# Swapping side chains on a minibinder for a Rhodococcus AMP-binding protein

The target is an AMP-binding protein from Rhodococcus.

Target sequence: GQSLSYAEFGSRVNRLARYLISVGVGPESLVALAMRRSVDLVVGMYAVVAAGGAYVPLDPDHPVERNGHILGTASPVCVLSTADDGVVLPGEFDVVLIDELDV

Starting binder: MEEFLEILIDLADKGLDAAYDKPYYLEHLFLKSSMDKDLFEAIEKIKDKKKLRKSLRKIVKKYLKRLEKKKDNPEYDDVREIYEDLYEKLN

Folding the sequences together gives this model.
């Protein structure tokens, strides 16, 4: 089978990074990553840092109250996840499903 | 690429485990994000696999030296161990 190339990885990272910049991510910004171990997680992590921000990891399987407390402390610009991760968060936090973005 | 991508996935997963237990250690998140940015920039810039491996090893070593200044702070022990393991894996 074919492996993901550095070019494909970099392209996905840079497209997501441009999106993150457009919604306000930059230096000193936090972006939460609510994803299980996956290529999507790695793309998300590097997109956040390419945009100039820092990431805050969340376990999508942790209780909603525990993840909500972390988000309340971090006050991230947004939360990145995927449809398959099924994360449940308090309603005031913006969740972006990176597998559903048109980029 | 798949070798380095698998390393980055493993690094991300282990870094998440360390952070999940310590959600209030924000300075550690910024340090880790800086390390990841340097790694990503090298991966984008260097196409020769041997030169890339060498560059990644130097970057990890740079951050291990910074973490040595934190050795008396147990909040950084898990991150230091993760990067020590990565340094050896890139050997």
């Amino acid at each position: 089978g074919q492996s993901l190339s550095y070019a494909e990885f970099g392209s996905r990272v840079n497209r997501l990074a441009r999106y993150l910049i457009s919604v306000g991510v930059g230096p000193e910004s936090l972006v939460a990553l609510a994803m299980r171990r996956s290529v999507d997680l790695v793309v998300g992590m590097y997109a956040v840092v390419a945009a100039g921000g820092a990431y805050v990891p969340l376990d999508p399987d942790h209780p909603v109250e525990r993840n909500g407390h972390i988000l309340g402390t971090a006050s991230p610009v947004c939360v990145l996840s995927t449809a398959d991760d099924g994360v449940v968060l308090p309603g005031e936090f913006d969740v972006v499903l990176i597998d559903e973005l048109d980029v | 690429m798949e070798e380095f991508l698998e390393i980055l996935i493993d690094l991300a997963d282990k870094g998440l485990d360390a952070a999940y237990d310590k959600p209030y250690y924000l300075e550690h998140l910024f340090l880790k994000s800086s390390m990841d940015k340097d790694l990503f920039e090298a991966i984008e810039k260097i196409k020769d696999k041997k030169k890339l491996r060498k560059s990644l090893r130097k970057i990890v070593k740079k951050y291990l030296k910074r973490l040595e200044k934190k050795k008396d702070n147990p909040e950084y022990d898990d991150v230091r161990e993760i990067y020590e393991d990565l340094y050896e894996k890139l050997n």

Every structure and outcome here is a model's prediction, plausible but untested by experiment.

## Trial 1: F40Y

Problem: Binder F40, in helix 2, rests against target F9, V13 and Y46. Is F40Y predicted to bind less well than the starting design?

Solution: No, better, and it becomes the template for further swaps. Tyrosine keeps those contacts, while binder D21 gains a salt bridge to target R66. The ring probably preserves the fit, though the hydroxyl's role is unclear.

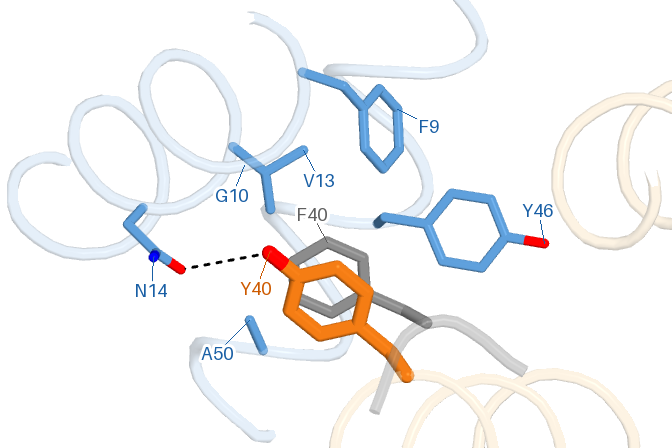
F40Y (old side chain gray, new orange) beside target F9, V13 and Y46 (blue). Only one of the repeated predictions is pictured each time, with dashes for its possible hydrogen bonds; a bond that most other predictions lack is treated as absent in the text.

## Trial 2: L8M, L11I, Y20F, K37R

Problem: Binder L8 meets target Y46, L11 grazes it, Y20 hydrogen-bonds to target D59, and K37 touches target V49. Would these swaps improve the predicted hit?

Solution: No, a large setback. Binder R37 adds hydrogen bonds, but M8 loses a backbone bond, and F20, lacking a hydroxyl, moves to target I70. Those losses may outweigh the gain.

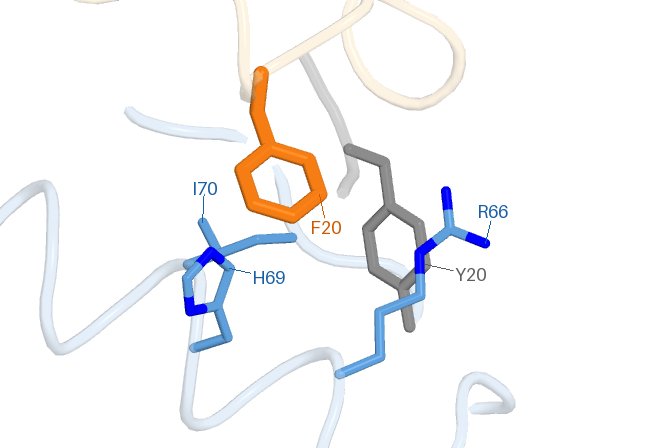
Y20F near target R66, H69 and I70.

## Trial 3: M1D, A12K

Problem: Binder M1 touches target Y6, and A12 nestles against target V42 and M45. With these swaps, would the modelled grip be firmer?

Solution: No, far weaker, with no reliable placement. Both put charges against greasy surfaces, so either could be responsible.

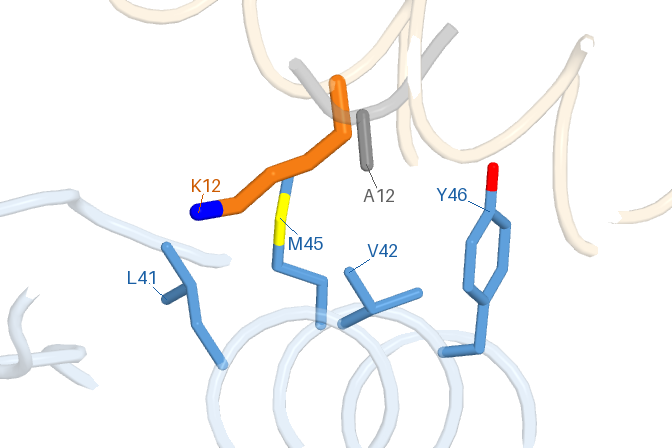
A12K, overlaid on the earlier pose, near target V42 and M45.

## Trial 4: M1W, S33F

Problem: Binder M1 contacts target Y6. Binder S33 lies against target A54 and Y55, hydrogen-bonding to the latter's backbone. Is this variant expected to bind less well?

Solution: Yes, much less well, and the model cannot dock it confidently. Phenylalanine cannot make serine's bond and may crowd the strand, although tryptophan could also interfere.

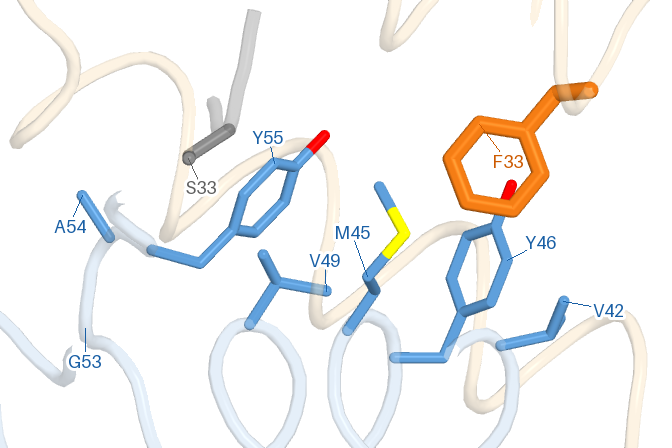
S33F, overlaid on the earlier pose, near target A54 and Y55.

## Trial 5: M1I, Y20K

Problem: Binder M1 sits on target Y6, and Y20 both touches and hydrogen-bonds to target D59. Would this pair improve predicted binding?

Solution: No, it falls sharply. Binder I1 keeps its contact, but K20 finds no lasting partner and the salt bridge to target R66 disappears. Position 20 is the likelier culprit.

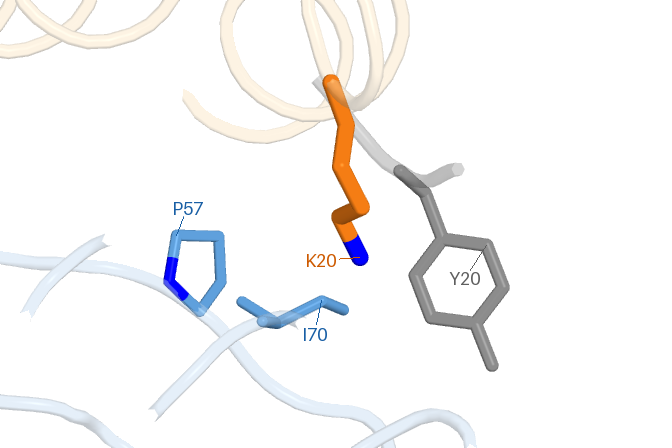
Y20K near target P57 and I70.

## Trial 6: L29K

Problem: Binder L29, in helix 2, leans on target V56. Would lysine hold more firmly in the model?

Solution: No, far less firmly, and no dependable pose emerges. In these surroundings, a charged side chain seems a poor substitute for leucine against valine.

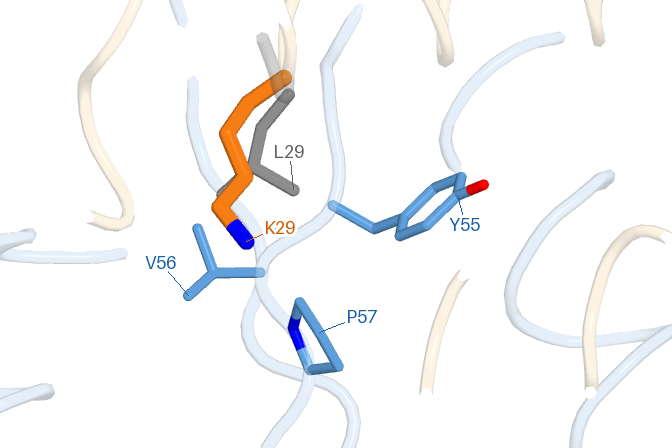
L29K beside target Y55, V56 and P57.

## Trial 7: L16K, I43L

Problem: Binder L16 touches target R37 and P57, while I43 contacts target Y6. Is predicted binding weaker with these swaps?

Solution: Yes, weaker. Binder K16 shifts to target L58, D59 and the M35 backbone, and L43 lets go of Y6. Lysine may be avoiding target R37's like charge, but either swap could matter.

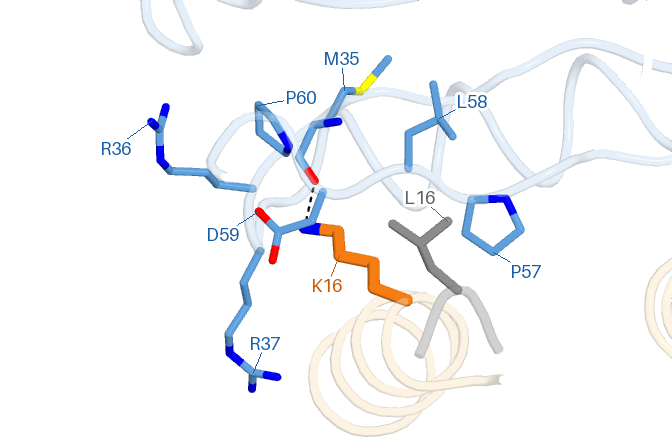
L16K near target M35, R37 and D59.

## Trial 8: F30R, E44Q

Problem: Binder F30 covers target E28, L30 and A54, while E44 only brushes target Y6. Would this variant be a better predicted hit?

Solution: Yes, a large improvement, and it becomes the template. Binder R30 hydrogen-bonds to target E28's backbone, and Q44 to target Y6. Arginine plausibly suits this acidic edge, but the swaps share the credit.

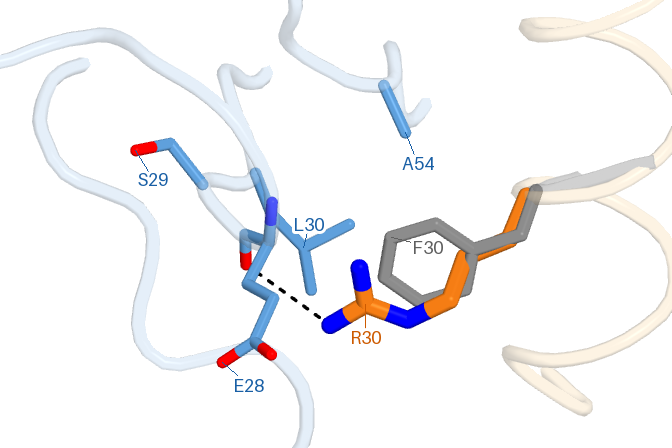
F30R beside target E28, L30 and A54.

## Trial 9: D17P

Problem: Binder D17, in helix 1, forms a salt bridge with target R37. Would proline give a firmer computed hold?

Solution: No, a looser one. The bridge goes, and binder L16 and A19 lose contacts too. Proline probably distorts the helix besides removing the charge.

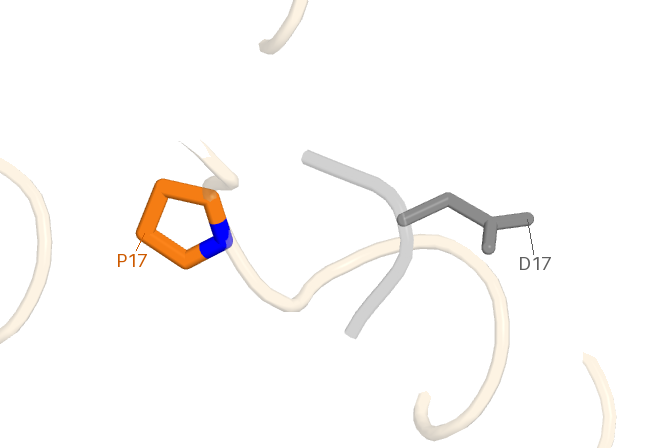
D17P, with no target residue close enough to draw.

## Trial 10: G15L, L26I

Problem: Binder G15 has no stable partner, while L26 rests on target L30 and A74. Would these swaps weaken predicted binding?

Solution: Yes, greatly. Binder I26 keeps both partners and L15 finds none, yet binder L16 and Y20 each lose a contact. The local contacts do not explain so large a drop.

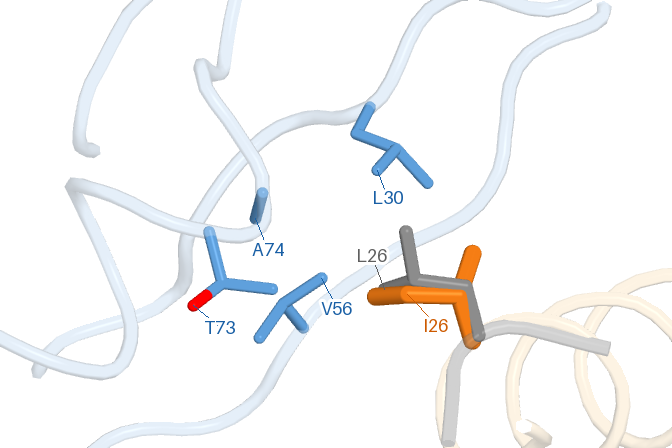
L26I beside target L30 and A74.

## Trial 11: L29K

Problem: In the current template, binder L29 touches target P57 as well as V56. Would lysine now improve the modelled hit?

Solution: No, a major setback. Binder K29 retains both contacts, but A12, L26 and Y40 each lose one. The cost may lie in how the whole binder sits.

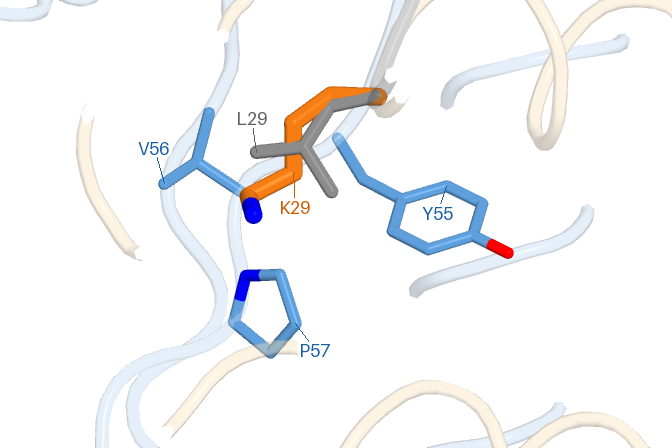
L29K next to target V56 and P57.

## Trial 12: Y20M, R30F, I43V, Q44E

Problem: Binder Y20 touches target L58 and D59, R30 bonds to target E28, and I43 and Q44 engage target Y6. Would this set tighten the predicted grip?

Solution: No, it loosens. Binder M20 reaches only target P57, F30 loses E28, and E44 switches to target N14, while V43 keeps Y6. Undoing trial 8 likely contributes.

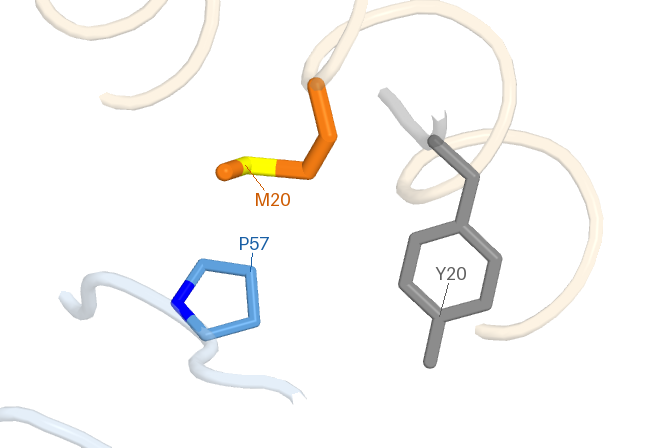
Y20M near target P57.

## Trial 13: Y20N

Problem: Binder Y20 lies on the target's L58–D59 loop. Is asparagine expected to bind less well?

Solution: Yes, far less well. Binder N20 makes only a backbone hydrogen bond, to target R66. Asparagine presumably cannot cover the loop as tyrosine does.

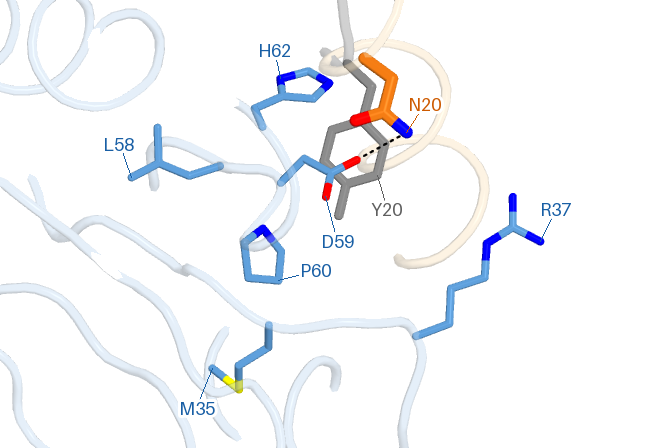
Y20N near target L58 and D59.

## Trial 14: L16V, R30Y, Y40F, Q44E

Problem: Binder L16 spans target R37, L41 and P57, and R30 bonds to target E28. Binder Y40 fills the patch around target F9, and Q44 bonds to target Y6. Would these swaps improve the prediction?

Solution: No, it worsens greatly, and the binder shifts. Its V16 keeps only P57, while F40 and E44 settle around target Y46, although Y30 retains the E28 bond. Several anchors seem to slip together.

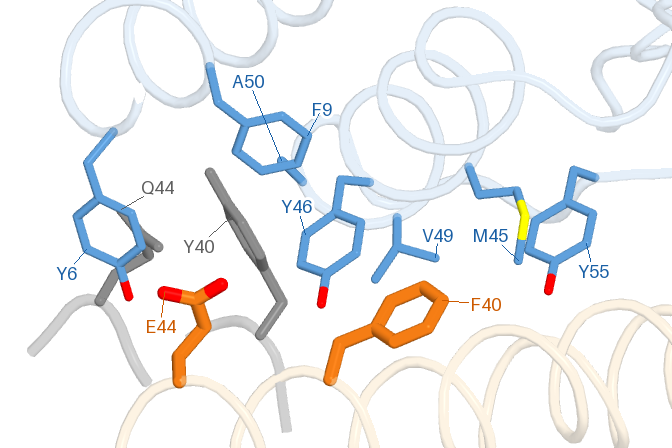
Y40F and Q44E near target Y6, F9 and Y46.

## Trial 15: D17Q, L29V

Problem: Binder D17 pairs with target R37, and L29 spans target V56 and P57. Would this variant hold more firmly in the model?

Solution: No, much less firmly. Neutral Q17 touches R37 without a salt bridge, and shorter V29 misses P57. Both losses may count.

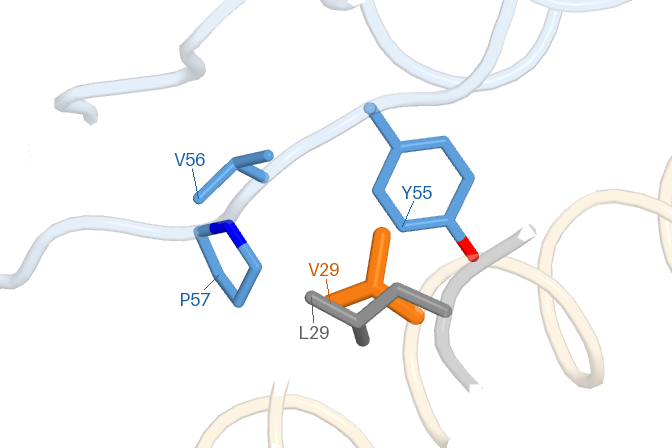
L29V beside target V56 and P57.

## Trial 16: L29K, K32Q, D36L, I43V

Problem: Binder L29 contacts target V56 and P57, K32 and D36 hydrogen-bond to target Y55, and I43 meets target Y6. Is this combination predicted to bind less well?

Solution: No, better, and it becomes the template. Binder K29 and V43 keep their partners, Q32 merely skims Y55, and L36 lies against target Y46, V49 and Y55. Leucine may suit that hydrophobic patch better than aspartate. Since L29K alone lost twice, its companions probably compensate for it or accommodate it.

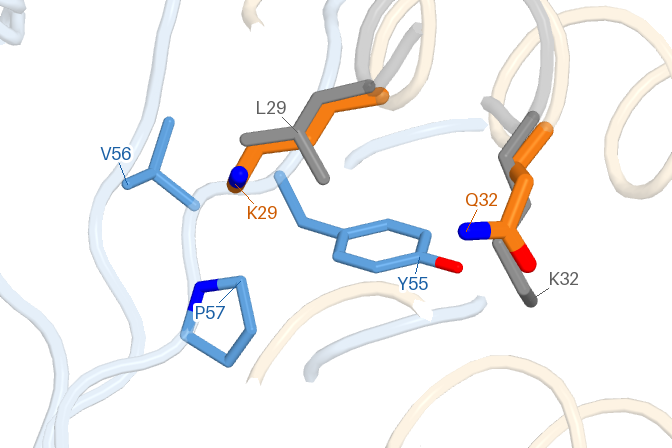
L29K and K32Q beside target Y55, V56 and P57.

## The resulting design

The best design comes from trial 16 and carries L29K, F30R, K32Q, D36L, F40Y, I43V and E44Q. It is predicted to bind far better than the start, with a confidently modelled interface.

Final binder: MEEFLEILIDLADKGLDAAYDKPYYLEHKRLQSSMLKDLYEAVQKIKDKKKLRKSLRKIVKKYLKRLEKKKDNPEYDDVREIYEDLYEKLN

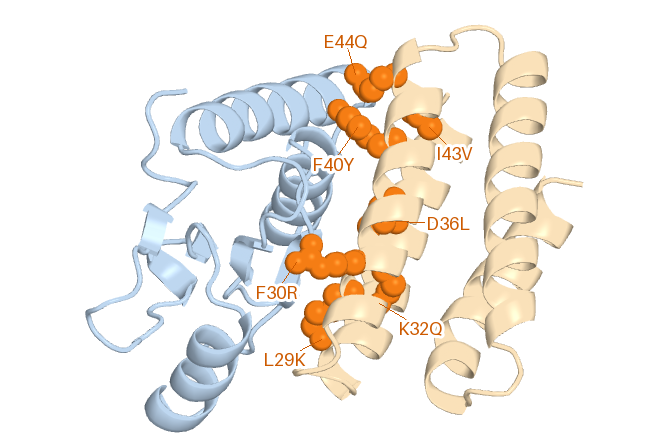
The final complex, with the target pale blue, the binder pale orange and changed side chains as orange spheres.

## What this target wants

The predictions favor covering the target's hydrophobic face with binder tyrosine at 40, leucine at 16 and 36, and small alanine at 12. Binder serine 33 fits against the target's Y55 strand, and isoleucine or valine at 43 holds target Y6.

Around that core, they favor binder aspartates 13 and 17 facing target R37, and arginine 30 facing target E28. Tyrosine belongs at binder position 20, where every variant carrying a replacement fared worse.

They disfavor proline at binder position 17, and lysine at 29 as a lone swap. Charge at 12 or 16 and bulk at 33 also look risky, though these were tried only alongside other swaps.